# Fitting a minibinder to the phosphatase PtpB

This site on PtpB, a low molecular weight protein-tyrosine phosphatase from Staphylococcaceae, poses a problem of mixed chemistry. Greasy side chains lie among acidic and polar groups, and a binder must cover the former while accommodating the latter. Ours has 66 residues and two helices.

Target sequence: MRIIFVCTGNTCRSPLAESIAKQYMPDIEIESRGIFAMDGAPVSAHSMDILKSKGYPEPDSAQSLGDGVNEADLILTMTREHQQIIQSMDPDVHNVFTLNEYVGLDGDIADPIGGSKATYEKAFEQIDHAVRLLSKKLENEQ

Starting binder: MSRRSSAEELRRQLETLPVAIRHFDHFLGAYVGILIAAGASEEEVERVIRKLKRQLIRIIKKIFRL

Predicted complex (target, then binder):
Amino acid sequence: MRIIFVCTGNTCRSPLAESIAKQYMPDIEIESRGIFAMDGAPVSAHSMDILKSKGYPEPDSAQSLGDGVNEADLILTMTREHQQIIQSMDPDVHNVFTLNEYVGLDGDIADPIGGSKATYEKAFEQIDHAVRLLSKKLENEQ
Amino acid sequence: MSRRSSAEELRRQLETLPVAIRHFDHFLGAYVGILIAAGASEEEVERVIRKLKRQLIRIIKKIFRL
Repeated sequence: MRIIFVCTGNTCRSPLAESIAKQYMPDIEIESRGIFAMDGAPVSAHSMDILKSKGYPEPDSAQSLGDGVNEADLILTMTREHQQIIQSMDPDVHNVFTLNEYVGLDGDIADPIGGSKATYEKAFEQIDHAVRLLSKKLENEQ
Repeated sequence: MSRRSSAEELRRQLETLPVAIRHFDHFLGAYVGILIAAGASEEEVERVIRKLKRQLIRIIKKIFRL
């Protein structure tokens, strides 16, 4: 099974989701991408610091969506607007959901870029909660 | 594709374009700001802007099936 987490730049939110998901679901192929990512850009210092302080694995550097996003088994976006953009780029893609929607939560995960470490910690807490629910959901579907 | 289907598709494309532009603009501004604050050269900033503009063009082409 292959899951791709998506945000705008792949430096703040989806790397958190990638790292957290790798910790909870080590047997699942986990990746992250950005709609407007700069390939090779480093993960945000705040996001990296949070992951390191909590002992999560280091995520990969930023990668753009690329052409093969529809080959993933599941595409989980941070926001509904990300989902809308992906669906408009390829209307045949039916496996794209927001992370929160997929696990039965409401709302979007806001972009912390340019904010304080506390803003990033709030994004981390939202993603960690959703990914823990994701892990339980996928375990029950085996 | 029917004429109704084509009109619906165009509506969705036109609704999505401003959404994509907003996400691009927000990221471009924030990322360039971070690079400048970190001491990036003018050449590096220009290179980043060009690459992001190219990605935007690619996404717009995909949205409109170009």

All structures and binding effects here are computed rather than measured, and may be mistaken. Each candidate makes one edit to the binder and is compared with the working design, the best so far.

## 1. Y31F

Q: Is binding to the target diminished in the Y31F variant?

A: Yes, it is predicted to fall sharply. Y31, on the first helix, rests against target M38. Phenylalanine lacks only the hydroxyl, yet no reliable bound arrangement emerges. The contacts do not explain this sensitivity.

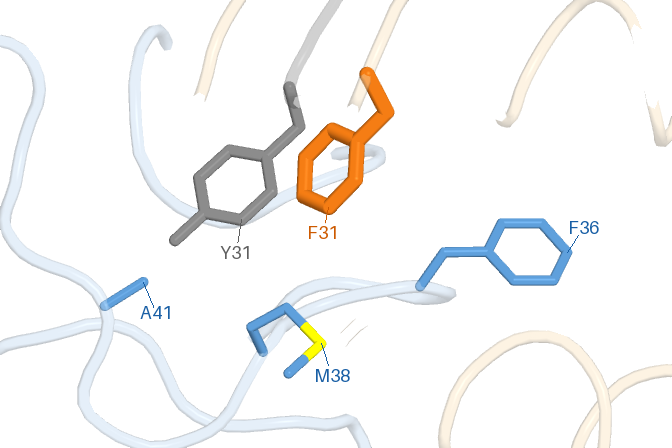
Y31F overlaid on the earlier pose near target F36, M38 and A41, with the old side chain gray, the new orange and the target blue. Throughout, dashed lines are the polar contacts of just the one model drawn; the discussion ignores those that don't recur across predictions.

## 2. Y31V

Q: Which binds more strongly, Y31V or the working design?

A: The working design, by a wide predicted margin. Valine replaces the ring touching target M38, and the model cannot place the binder with confidence. Hydrophobic character alone seems insufficient here.

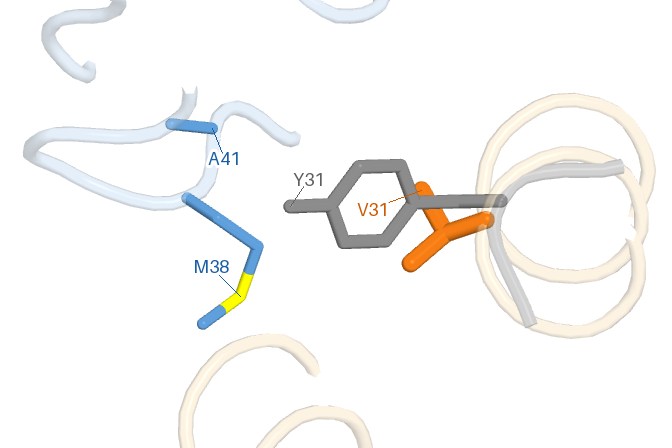
Y31V overlaid on the earlier pose near target M38 and A41.

## 3. R65V

Q: What verdict does R65V earn?

A: Unfavourable; predicted binding goes down. R65, in the binder's tail, lies against target P91. Valine makes no lasting contact, probably because it is too short.

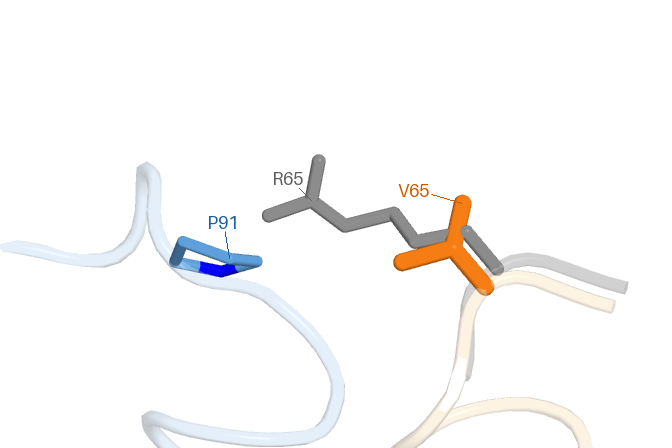
R65V with target P91.

## 4. E15D

Q: Should E15D be considered a downgrade?

A: No, it is modelled as a lateral move. Both acids only graze target Q84 from the first helix, so shortening the chain changes little.

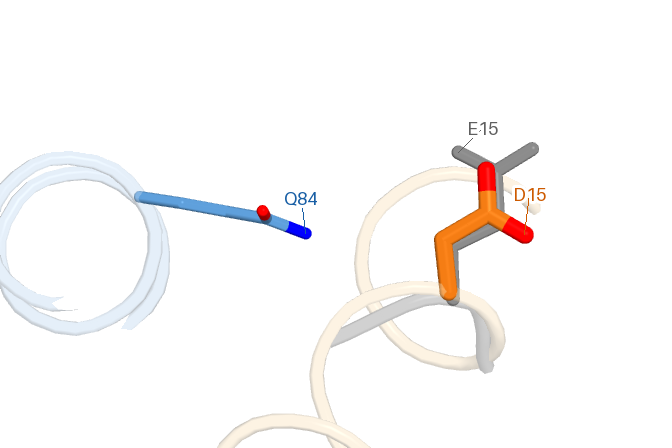
E15D with target Q84.

## 5. H23V

Q: Does H23V tend to improve or spoil binding?

A: It improves predicted binding, and joins the working design. H23, on the first helix, hydrogen-bonds to target T8 and E81 and touches F36, E81 and I85. Valine gives up both bonds but nestles against all four residues.

Nearby, binder Y31 gains target I113, while binder H26 loses I113 and F27 loses target F36. Burying polar atoms costs them their water, so a nonpolar side chain may suit this partly greasy spot better.

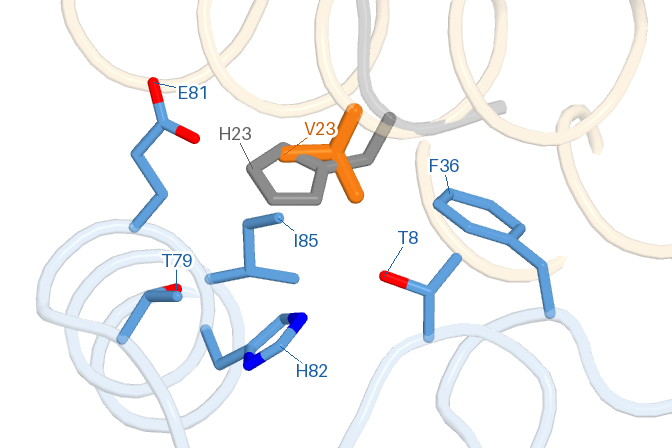
H23V among target T8, F36, E81 and I85.

## 6. V19R

Q: Does V19R weaken binding?

A: Yes, in the prediction. V19, on the first helix, covers target E81 and I85. Arginine leaves both and hydrogen-bonds to target Q84, which binder T16 no longer reaches. Binder L52 gains target F36, but Y31 loses target I113. The new polar contact apparently cannot repay the losses.

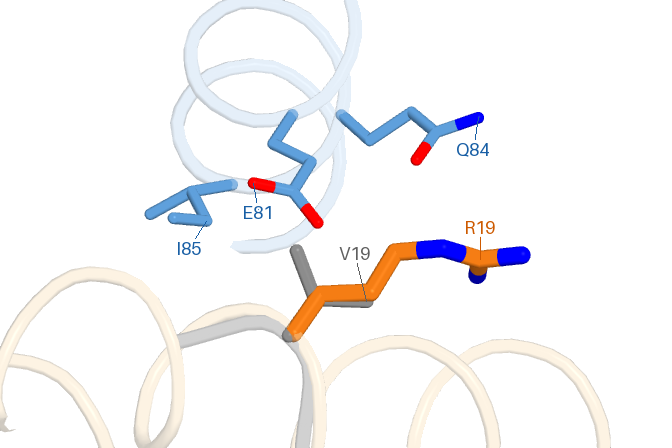
V19R near target E81, Q84 and I85.

## 7. H26K

Q: How does H26K rank against the working design?

A: They look equivalent in predicted strength. H26, on the first helix, now leans on target D111. Lysine offers the opposite charge to that acid but makes no steady contact, while binder L52 picks up target F36.

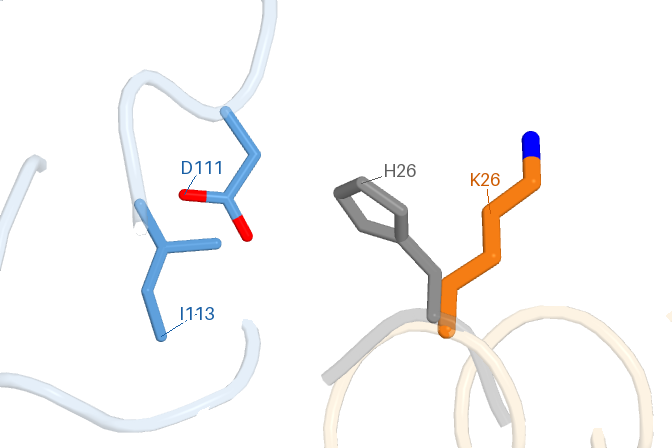
H26K near target D111 and I113.

## 8. F24V

Q: What is the verdict on F24V?

A: Strongly unfavourable for predicted binding. F24, on the first helix, meets the ring of target F36. With valine, no trustworthy complex is found, suggesting that this aromatic pairing anchors the binder.

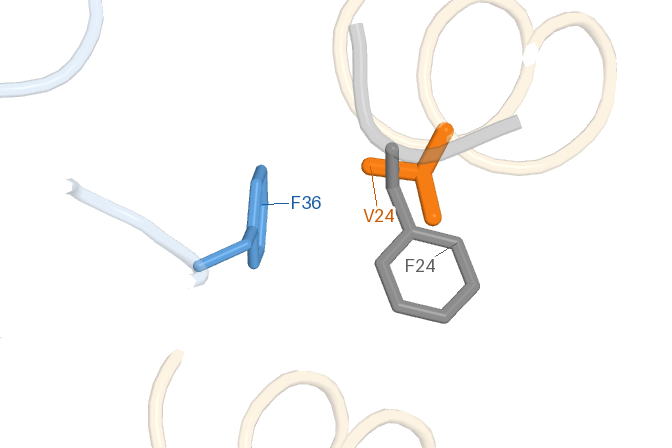
F24V overlaid on the earlier pose beside target F36.

## 9. F27D

Q: Is F27D a step down from the working design?

A: Yes, a large predicted one. F27, on the first helix, spans target T8, G9 and I113. Aspartate keeps only T8 and brings a negative charge close to target D111, while binder Y31 also loses I113. Lost packing and repulsion probably both contribute.

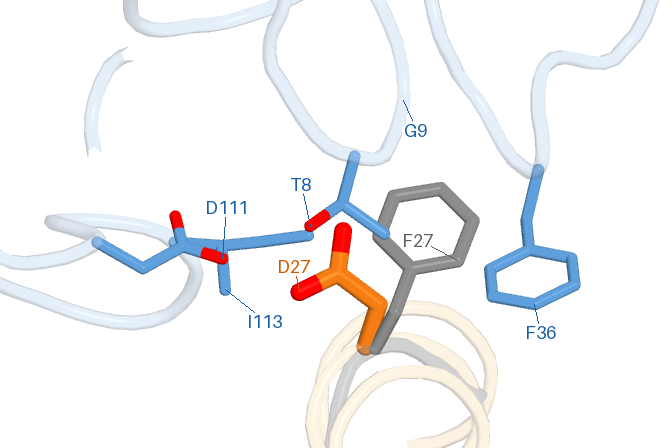
F27D among target T8, G9, D111 and I113.

## 10. I59F

Q: Does I59F help or harm binding?

A: It is expected to harm it. I59, on the second helix, sits against target I35, F36 and M89. Phenylalanine keeps these and adds I85, but binder T16 loses its hydrogen bond to target Q84. The bulkier ring may disturb how the helices sit.

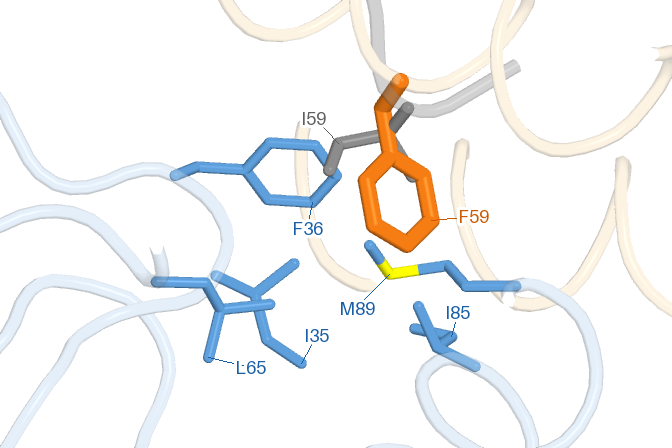
I59F among target I35, F36, I85 and M89.

## 11. I59V

Q: Is binding diminished with I59V?

A: No, predicted binding is enhanced, and the edit joins H23V in the working design. Valine keeps target F36 and M89 but releases I35, and binder Q55 loses its hydrogen bond to the target's A37 backbone. These losses do not explain the gain, though a smaller side chain may ease a tight fit.

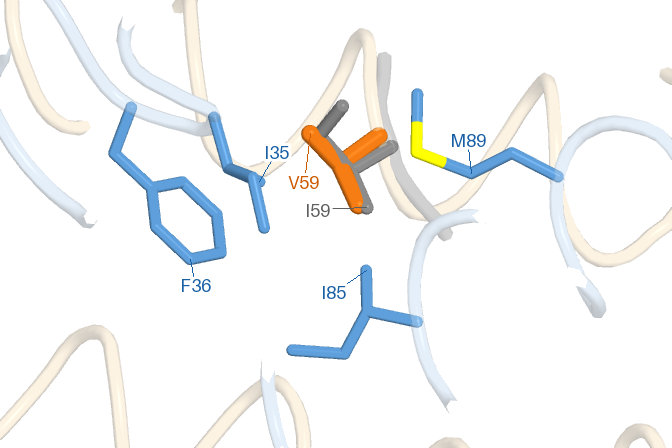
I59V near target I35, F36 and M89.

## 12. H26E

Q: Which holds the target better, H26E or the working design?

A: Neither, by prediction. Glutamate drops histidine's contact with target D111 and finds no replacement. With either charge tolerated, this position seems to contribute little.

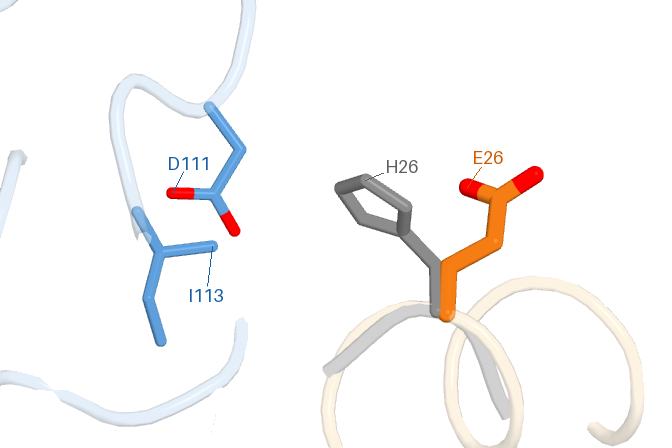
H26E near target D111 and I113.

## 13. V23M

Q: How should V23M be judged?

A: Neutral; computed binding is flat. Methionine retains valine's partners and reaches target H82. However, binder R22 loses its salt bridge to target E81, and binder I63 loses target M89. The gain and losses may cancel.

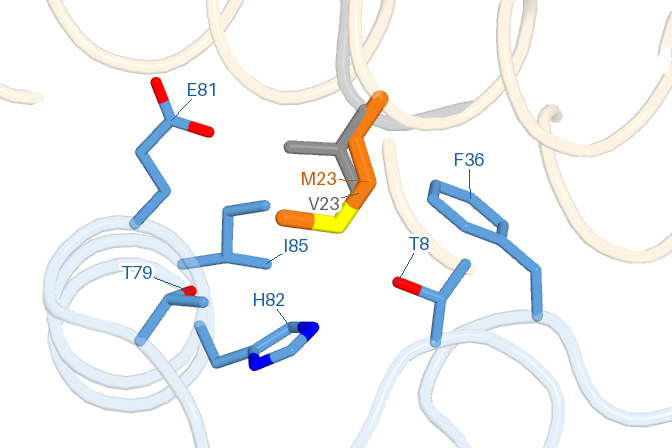
V23M among target T8, F36, E81, H82 and I85.

## 14. R4M

Q: Does R4M count as a downgrade?

A: No, predicted binding is essentially unchanged. In the binder's opening loop, neither arginine nor methionine consistently touches the target.

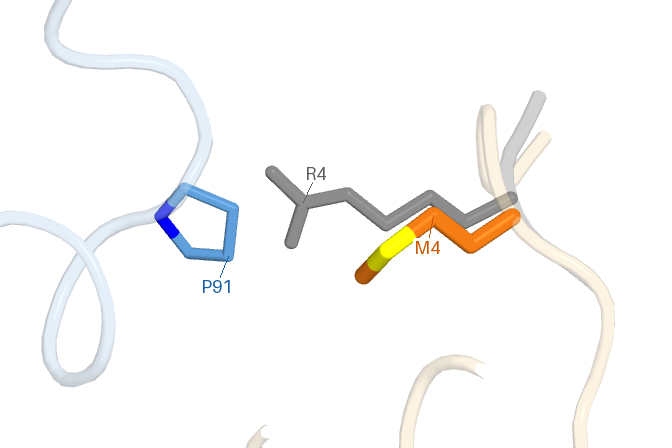
R4M with target P91.

## 15. F27Y

Q: Does F27Y improve binding or spoil it?

A: It seems to do neither in the model. Tyrosine preserves the ring's contacts with target T8, G9 and I113 and adds a hydrogen bond to T11. That bond may merely replace one made with water.

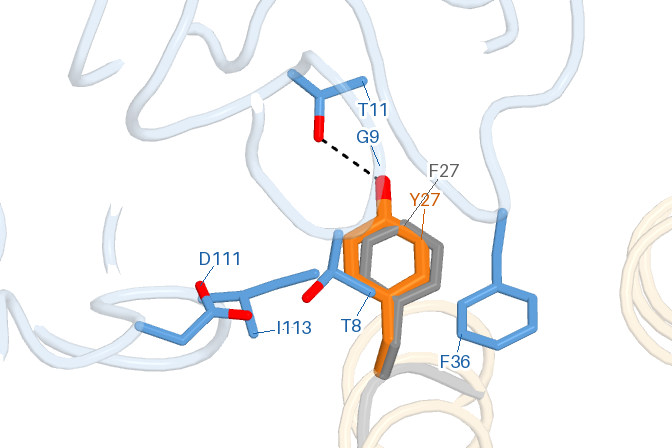
F27Y among target T8, G9, T11 and I113.

## 16. K62Q

Q: Is binding reduced by K62Q?

A: No, it is predicted to hold level. Lysine and glutamine both lie against target M89 from the second helix, so the positive charge appears dispensable.

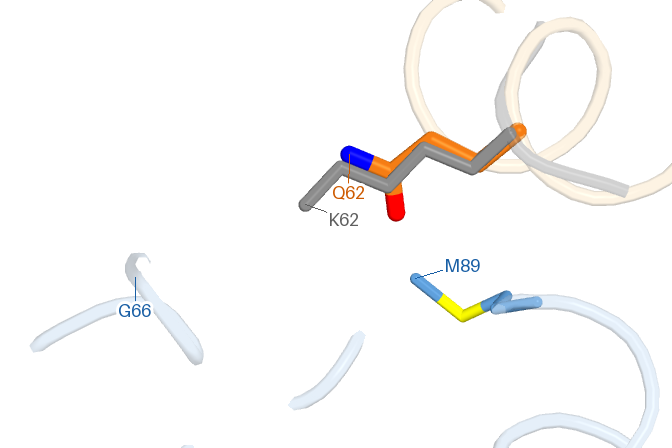
K62Q near target G66 and M89.

## 17. V59W

Q: Where does V59W rank beside the working design?

A: Far below it in predicted binding. Tryptophan keeps target F36 and M89, adds I35, L65, I85 and I86, and hydrogen-bonds to the I35 backbone. Binder L52 also gains F36. Yet binder Y31, I34 and I63 lose target M38, G114 and M89, respectively. The large ring plausibly wedges other parts of the interface apart.

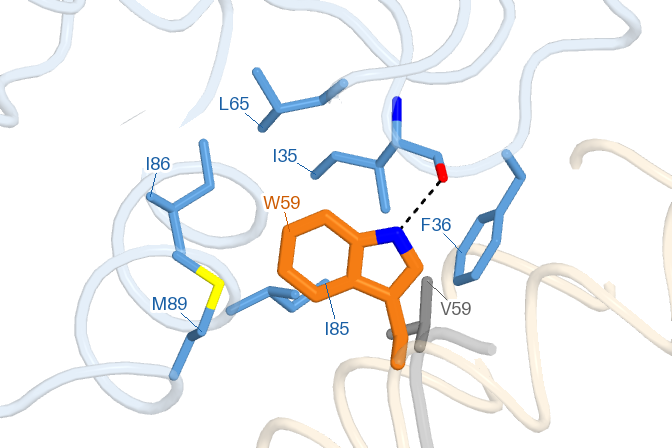
V59W among target I35, F36, L65, I85, I86 and M89.

## What does this target want?

The best design carries H23V and I59V, and is predicted to bind far better than the starting one.

Final binder: MSRRSSAEELRRQLETLPVAIRVFDHFLGAYVGILIAAGASEEEVERVIRKLKRQLIRVIKKIFRL

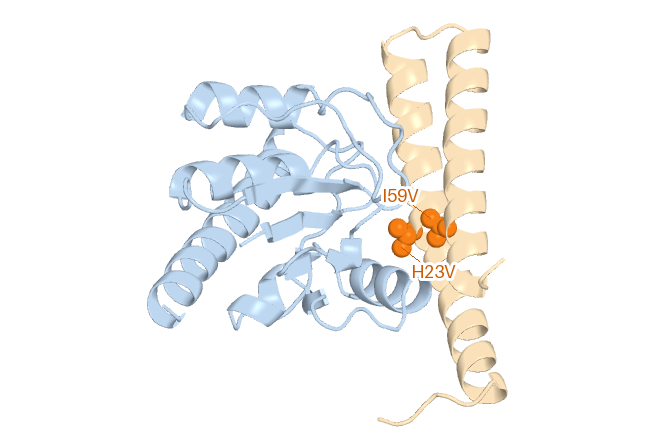
The final complex, with the target pale blue, the binder pale orange and the changed side chains as orange spheres.

The predictions favor an aromatic core on the binder's first helix: phenylalanine at 24 against target F36, phenylalanine or tyrosine at 27 over target T8, G9 and I113, and tyrosine specifically at 31 against target M38.

Around that core they favor nonpolar side chains. Valine at 19 and valine or methionine at 23 cover target I85, while position 59 does best with compact valine against target F36 and M89. At the edge, binder R65 is worth keeping for its reach to target P91. Binder positions 4, 15, 26 and 62 tolerate the replacements tried.

The predictions discourage shrinking the aromatic core, removing the hydroxyl at 31, and introducing an acid at 27, arginine at 19 or a bulky ring at 59. In these models, extra contacts and hydrogen bonds are no guarantee of a better fit.